The target is a colicin immunity protein from Enterobacterales.

Target sequence: MNFNINEYNKLISGLKTLSSLLKNERFIDKELALYLYEMPQMIRNAYASFDKCENKTELALSLEEAWIELDSLVIDCLS

Starting minibinder sequence: MSVKEKKKSAVDLNKEIVDNNPDMSSKQKKISNKLLDDNEEIIKEVDEDEDDSFDALEKIFEKKKSKKAKALILFILLLIIIV

A model of the two together, with the target as the first chain:
Amino acid sequence: MNFNINEYNKLISGLKTLSSLLKNERFIDKELALYLYEMPQMIRNAYASFDKCENKTELALSLEEAWIELDSLVIDCLS
Amino acid sequence: MSVKEKKKSAVDLNKEIVDNNPDMSSKQKKISNKLLDDNEEIIKEVDEDEDDSFDALEKIFEKKKSKKAKALILFILLLIIIV
Repeated sequence: MNFNINEYNKLISGLKTLSSLLKNERFIDKELALYLYEMPQMIRNAYASFDKCENKTELALSLEEAWIELDSLVIDCLS
Repeated sequence: MSVKEKKKSAVDLNKEIVDNNPDMSSKQKKISNKLLDDNEEIIKEVDEDEDDSFDALEKIFEKKKSKKAKALILFILLLIIIV
């Protein structure tokens, strides 16, 4: 299992764009909220799966950092 | 008549993640499957693009005006990243 930093950075850029589009919204589609909720959960699940298969310190650190960053961006989208 | 290797769909990617993570709760599995099932039109548009690169997904992302559609495309990109 490899973590592609270049594609990850593009995902982050896309989330920042979505946050900007949502900035002045008082209401949010429930499905949109569920997609945002699921993104950090998917990284967490990938981390758990990786940890059981192999113990690669560098990849585990990258996934933990991604988890924290995605949580922050999801909060930004909902704020 | 020819046998061709299929390009993985967004549904196939989600199934692979669920199958590889037995600790995933039953409710989370159901939510992920439902979200993909309920957005079939957008999923088909993404799956019909032969190019799985972020550039293809980025073009679809920029084309969609719906914020929900944009979020779905980012979710599919996330699935590709972690698979």

Every structure and every effect on binding described here is predicted by computation rather than measured.

## Trial 1: D38S and K67S

Replacements D38S and K67S make the binder rank far worse than the starting design, which serves as the template. In binder helix 4, K67 lies against target L18, L21 and L22 and forms a salt bridge with E25, while D38 in helix 2 sits near the like charge of target E31. The variant cannot be placed reliably on the target. Losing lysine's long chain and charge plausibly outweighs any relief of repulsion.

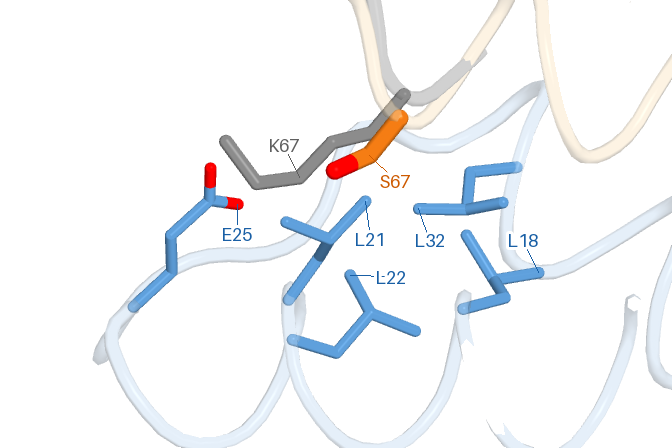
Binder K67S is shown beside target L18, L21, L22 and E25, with the old side chain gray, the new one orange and target residues blue. Dashes in these pictures mark polar contacts in a single prediction; some don't hold up in repeat predictions, and the text doesn't count them.

## Trial 2: D38E and L77A

Pairing D38E with L77A also ranks far worse. Glutamate preserves the negative charge that faces target E31 in the template, and alanine removes most of a helix 4 side chain that covers target L11. Either could be harmful, but no dependable model of the complex emerges to distinguish them.

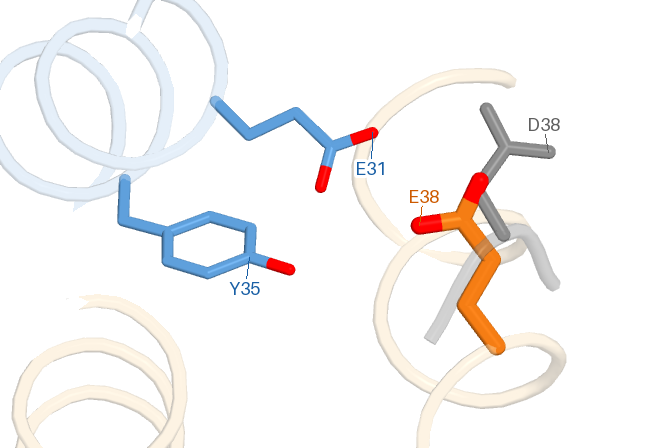
Binder D38E is shown with target E31 and Y35.

## Trial 3: F54R and L77V

With F54R and L77V, the design ranks far worse. The template's F54, in helix 3, rests against target K10, where arginine would bring two positive charges together. Valine at binder position 77 has less reach toward target L11 than leucine. Both explanations are inferences, since the variant's placement is uncertain.

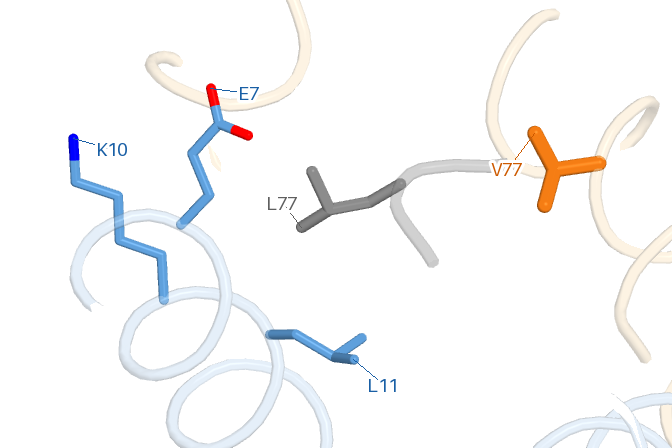
Binder L77V, laid onto the template's pose, appears with target E7, K10 and L11.

## Trial 4: L36M and F54W

The combination of L36M and F54W ranks about the same, and the template is retained. Neither leucine nor methionine at position 36 in binder helix 2 touches the target consistently. Tryptophan lies against target K10 as phenylalanine does, suggesting that either ring can cover the lysine's hydrocarbon chain, although binder D55 loses its salt bridge to that residue.

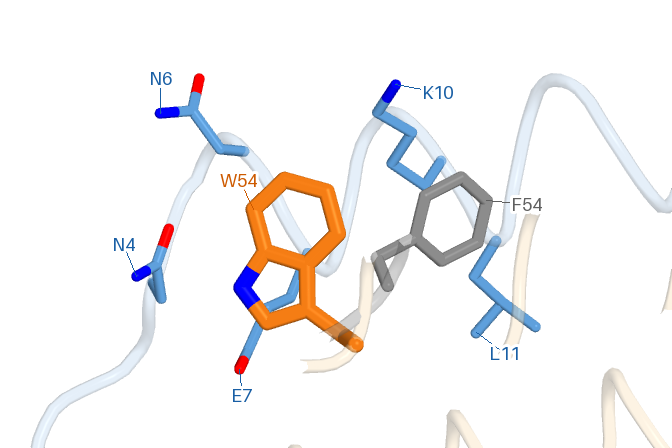
Binder F54W is shown among target N4, N6, E7, K10 and L11.

## Trial 5: M24L and A71D

Introducing M24L and A71D gives a design that ranks far worse. In the template, loop residue M24 contacts target M42 and N45, and A71 in helix 4 sits against target Y35. The variant has no trustworthy bound arrangement. Burying aspartate's charge beside an aromatic ring is a likely cost, though the loop replacement may contribute.

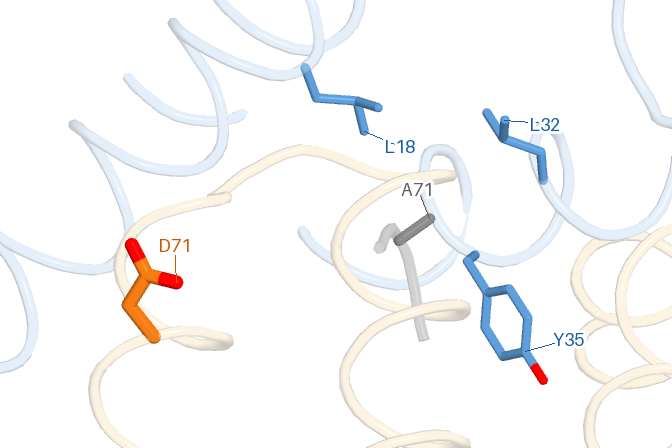
Binder A71D is superimposed on the template's pose near target L18, L32 and Y35.

## Trial 6: L35R and F61I

The variant carrying L35R and F61I ranks far worse. Binder L35 anchors helix 2 against target L34, Y35 and E38, while F61 in helix 3 covers target G14 and T17. Arginine might in principle pair with target E38, but the prediction settles on no reliable complex. Disturbing both nonpolar contacts at once may be the reason.

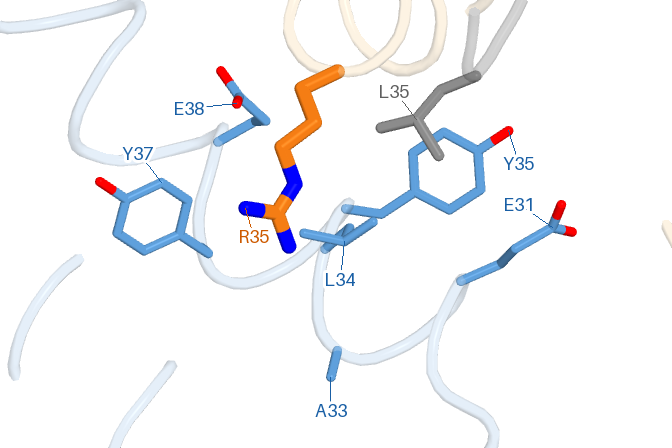
Binder L35R is overlaid on the template's pose beside target E31, L34, Y35 and E38.

## Trial 7: I81L and V83Q

Replacements I81L and V83Q, in the binder's C-terminal tail, rank far better. L81 keeps isoleucine's contacts with target F3, E7 and L11 and adds Y8, whereas position 83 has no persistent partner before or after. In helix 1, binder N14 gains target M42 and binder I17 gains target N45 and A46, although some contacts disappear, including the hydrogen bond from binder N20 to target S49.

Leucine branches farther from the backbone and may fit this aromatic patch better, while glutamine may suit an exposed terminus. Their contributions cannot be separated, and both enter the new template.

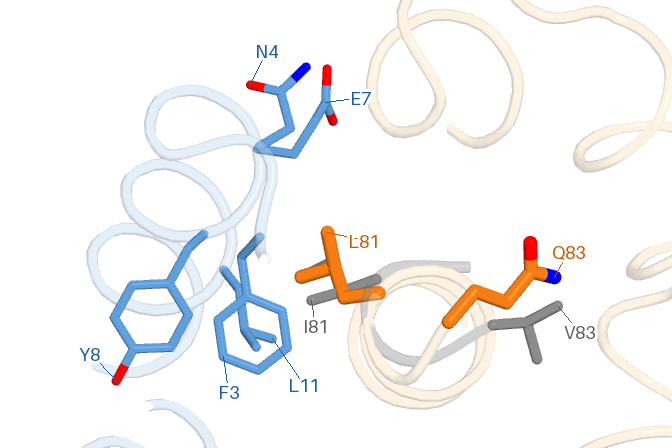
Binder I81L and V83Q are shown with target F3, N4, E7, Y8 and L11.

## Trial 8: L35V and K70M

Against the updated template, L35V with K70M ranks far worse. The shorter valine retains target Y35 but loses L34 and E38. In binder helix 4, methionine leaves lysine's partner, target L21, for G14, T17 and L18. The new contacts apparently fail to compensate for those surrendered, though either replacement could be responsible.

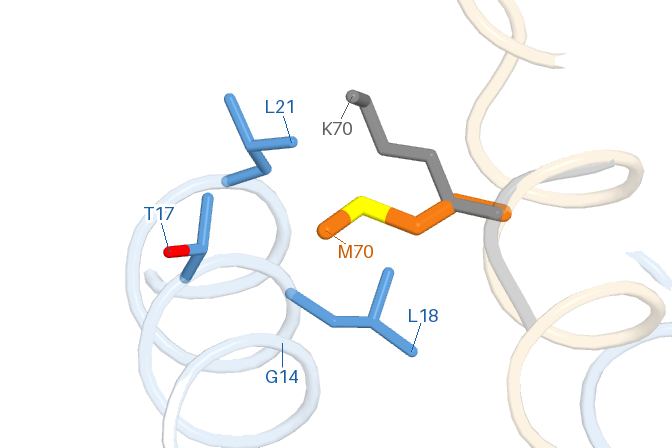
Binder K70M appears beside target G14, T17, L18 and L21.

## Trial 9: N39A and S53T

Together, N39A and S53T rank better. Position 39 in binder helix 2 has no stable target contact in either this template or the variant, and position 53 in helix 3 only grazes target E7 in both. The gains lie elsewhere: binder L13, L36 and F75 pick up target M1, M42 and Y35, respectively. Binder D52 also no longer sits near the like charge of target E7, although binder F54 loses a backbone hydrogen bond to that residue.

The benefit therefore seems indirect, perhaps involving alanine's preference for helices. Both replacements are carried forward in the template.

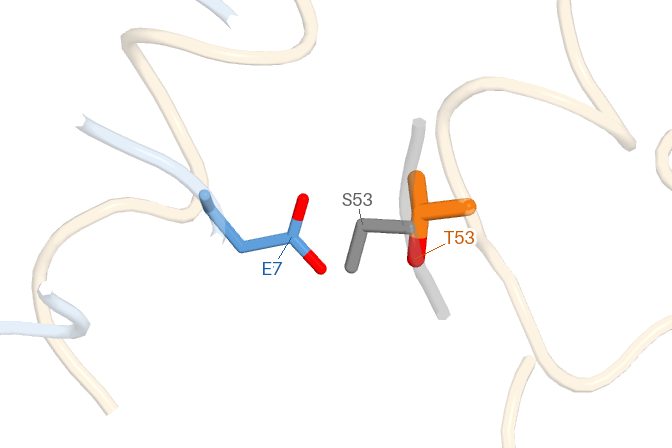
Binder S53T is shown next to target E7.

## Trial 10: M24L and K70M

Combining M24L with K70M ranks worse. Binder M70 again exchanges target L21 for G14, T17 and L18, while loop position 24 stays at the margin of the interface. Binder N21 loses its hydrogen bond to target N45, and binder D52 its salt bridge to target K10. These polar losses may matter more than the added contacts.

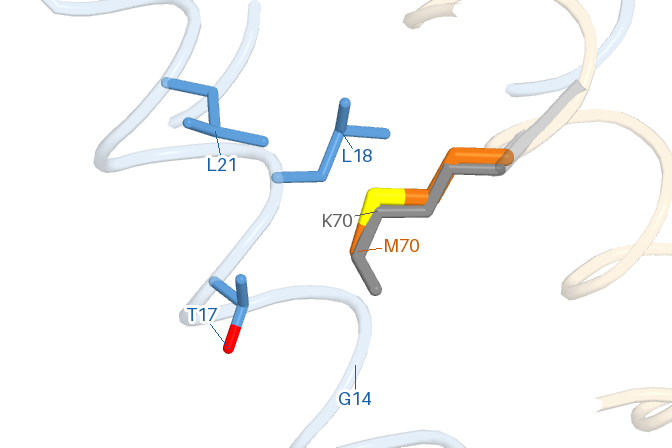
Target G14, T17, L18 and L21 are drawn around binder K70M.

## Trial 11: S32D and F61W

The design with S32D and F61W ranks far worse. S32 in binder helix 2 forms a hydrogen bond with target E38, and aspartate turns this into a close approach of negative charges. W61 reaches target G14 and T17, which the template's F61 no longer contacts consistently. Repulsion is the more evident explanation, but the bulkier ring may also disturb the fit.

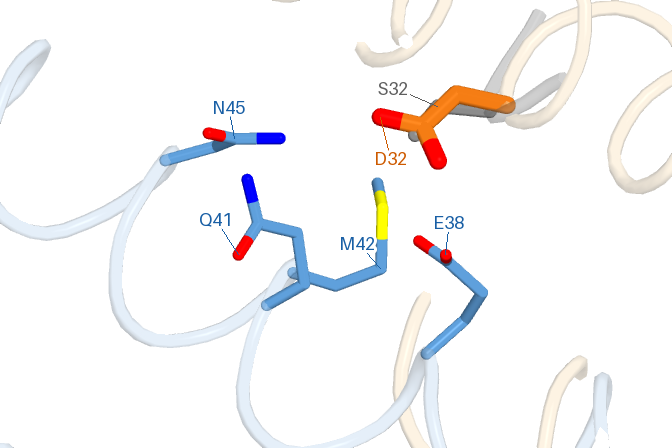
Binder S32D is shown with target E38, Q41, M42 and N45.

## Trial 12: L74Y and L78E

Placing L74Y and L78E in binder helix 4 makes the design rank worse. Tyrosine keeps target L11, G14 and L15 and adds L18. Glutamate remains among target L11, M39 and I43 and makes a hydrogen bond to the I43 backbone. Despite these additions, moving a carboxylate out of water into such a nonpolar site is probably costly.

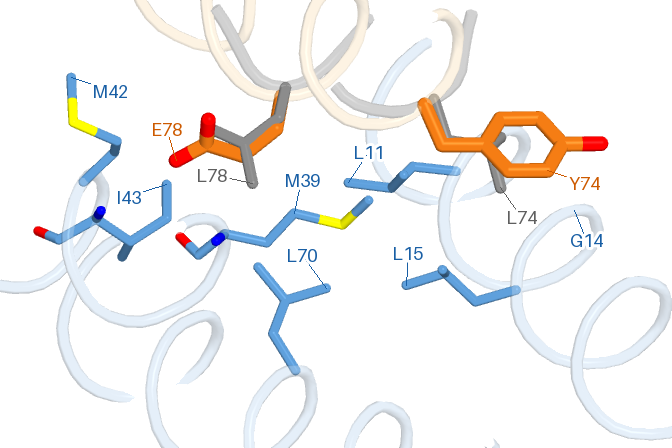
Binder L74Y and L78E appear with target L11, G14, L15, M39 and I43.

## Trial 13: F75Y and I80V

The helix 4 pair F75Y and I80V ranks worse. Binder Y75 holds target M39 and M42 but loses Y35, and V80 gives up isoleucine's contact with target E7, merely brushing N4. The added hydroxyl may be ill suited to a methionine-lined surface, and valine may fill the edge of the site less well.

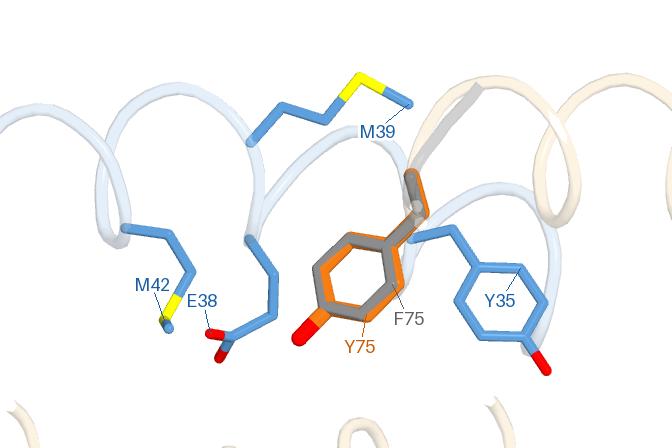
Binder F75Y is shown among target Y35, E38, M39 and M42.

## Trial 14: L13A and L72A

With L13A and L72A, the binder ranks worse. Position 13 in helix 1 loses target M1, while position 72 in helix 4 still meets target Y35 with a smaller side chain. Binder N14 and V18 also lose target M42, which suggests that trimming these leucines loosens the seating of helix 1.

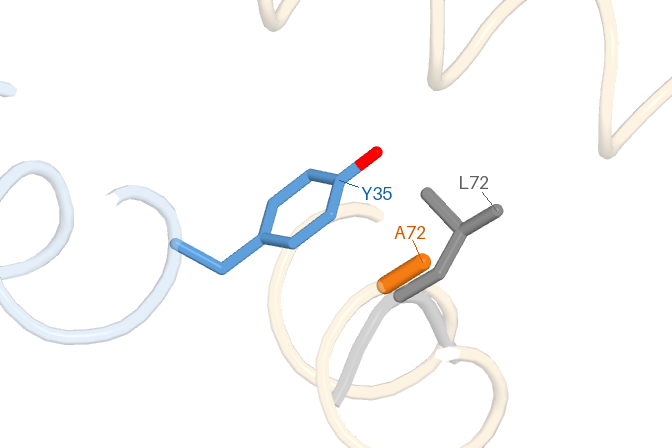
Binder L72A is shown beside target Y35.

## Trial 15: L72P and I80L

Replacements L72P and I80L rank worse than the template. Proline preserves the contact with target Y35, but it lacks a backbone amide hydrogen and could strain binder helix 4. Leucine at position 80 only skims target N4 and E7, whereas isoleucine rests against E7, so side-chain shape may matter here too.

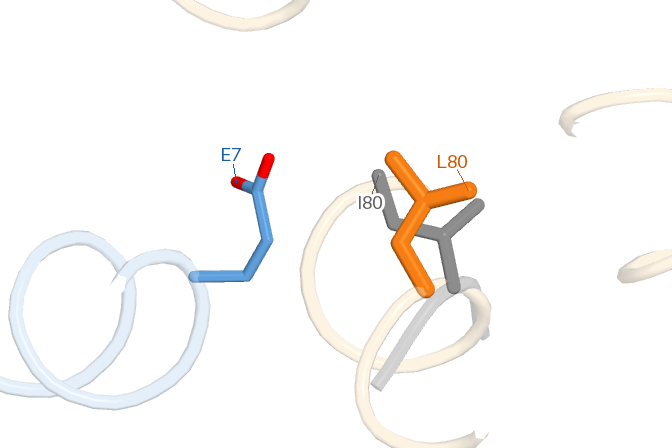
Binder I80L appears next to target E7.

## Trial 16: A71F and L79I

The variant bearing A71F and L79I in helix 4 ranks worse. Phenylalanine extends beyond target Y35 to target L18, I28, L32 and L36, while binder position 79 loses a marginal contact with target M42. Binder K67 meanwhile loses target L21 and L22, and binder L35 loses target L34. The large ring may gain its contacts by displacing its neighbours.

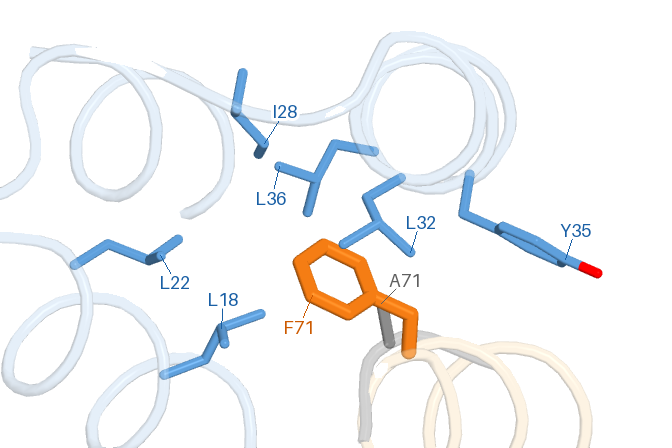
Binder A71F is shown with target L18, I28, L32, Y35 and L36.

## Trial 17: L35V and E48P

When L35V accompanies E48P, the design ranks worse. This time valine keeps target L34, Y35 and E38, and binder loop position 48 has no lasting target contact in either form. The local contacts do not explain the result. Binder L13 loses target M1 and binder I17 loses target A46 and S49, hinting at an indirect effect.

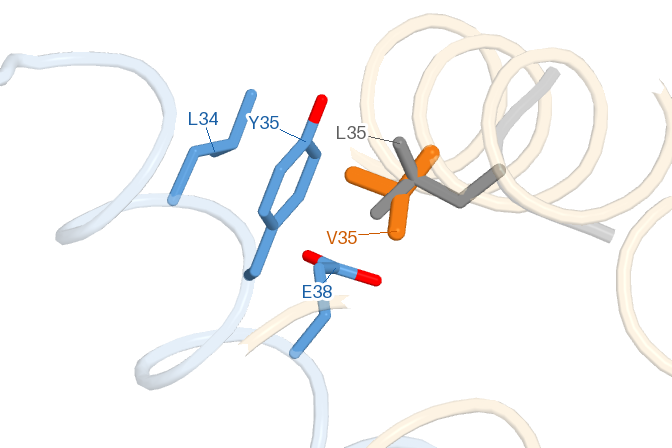
Binder L35V is drawn beside target L34, Y35 and E38.

## Trial 18: K70Q and L78M

K70Q with L78M ranks about level with the template, which is kept. Glutamine makes only glancing contact with target L18 and L21. Methionine retains target M39 and I43 and trades L11 for M42. The comparison with L78E suggests that binder position 78 tolerates a new shape if it stays nonpolar, although the accompanying replacements differ.

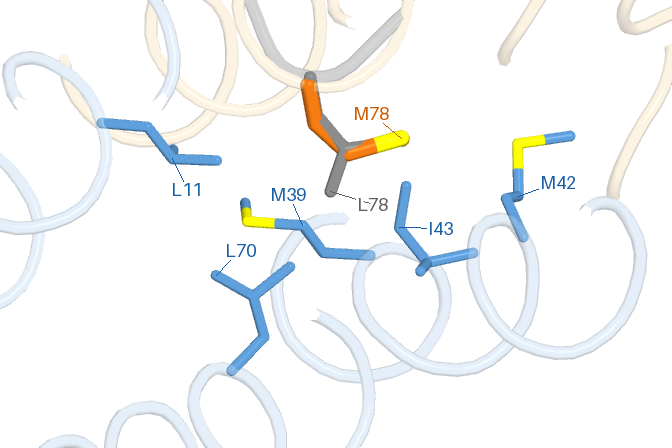
Binder L78M is shown among target L11, M39, M42, I43 and L70.

## Trial 19: L36R and L72Y

Introducing L36R and L72Y makes the design rank far worse. The template's L36 contacts target M42 and its L72 contacts target Y35, but neither new side chain finds a steady partner, and the binder shifts on the target. A charge at one nonpolar contact and a bulky ring at another may together unseat it.

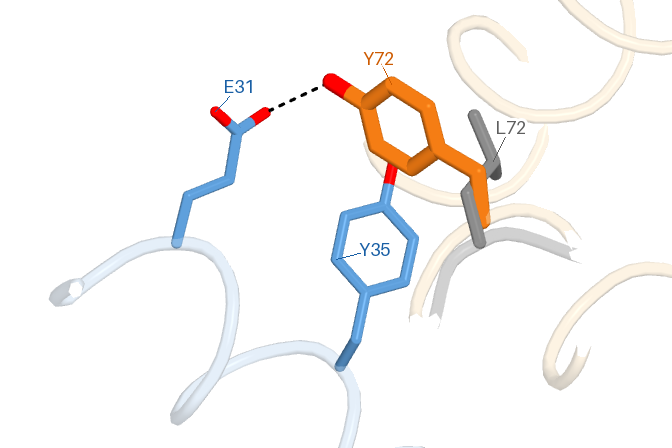
Binder L72Y appears with target E31 and Y35.

## The resulting design and the target's preferences

The best design overall is the template from trial 9, which carries N39A, S53T, I81L and V83Q and ranks far better than the start.

Final sequence: MSVKEKKKSAVDLNKEIVDNNPDMSSKQKKISNKLLDDAEEIIKEVDEDEDDTFDALEKIFEKKKSKKAKALILFILLLILIQ

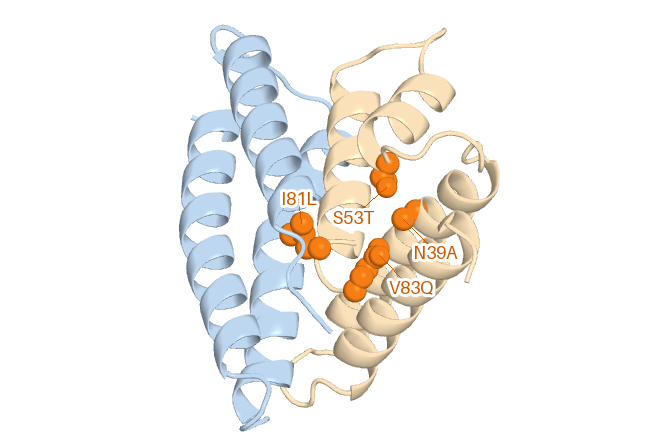
The whole final complex is shown with the target pale blue, the binder pale orange and side chains that differ from the start as orange spheres.

The predictions favor a binder that lays a nonpolar face of helix 4 across the target's helices. Binder L74, L77 and L78 gather around target L11, F75 spans target Y35, M39 and M42, and a small A71 joins L72 against target Y35. Leucines at binder positions 35 and 36 extend this surface, and helix 1 adds L13 against target M1 and I17 against target N45, A46 and S49. In the tail, the favored pairing is L81, against target F3 and Y8, with Q83, whose backbone bonds to target N2 in the final model. Between them, binder I82 meets target F50, L59 and L63.

Around this core, the models favor complementary polar groups: lysines at binder positions 67 and 68 for target E25, D29 and E31, aspartate at 52 for target K10, and neutral hydrogen bonding residues at 21 and 32 for target N45 and E38. Because the replacements come in pairs, preferences at single positions remain inferences. With that limit, the predictions argue against new charges at binder positions 35, 36, 71 and 78, an acid facing target E38, proline within helix 4, shortened interface leucines, and larger rings at positions 71 and 72.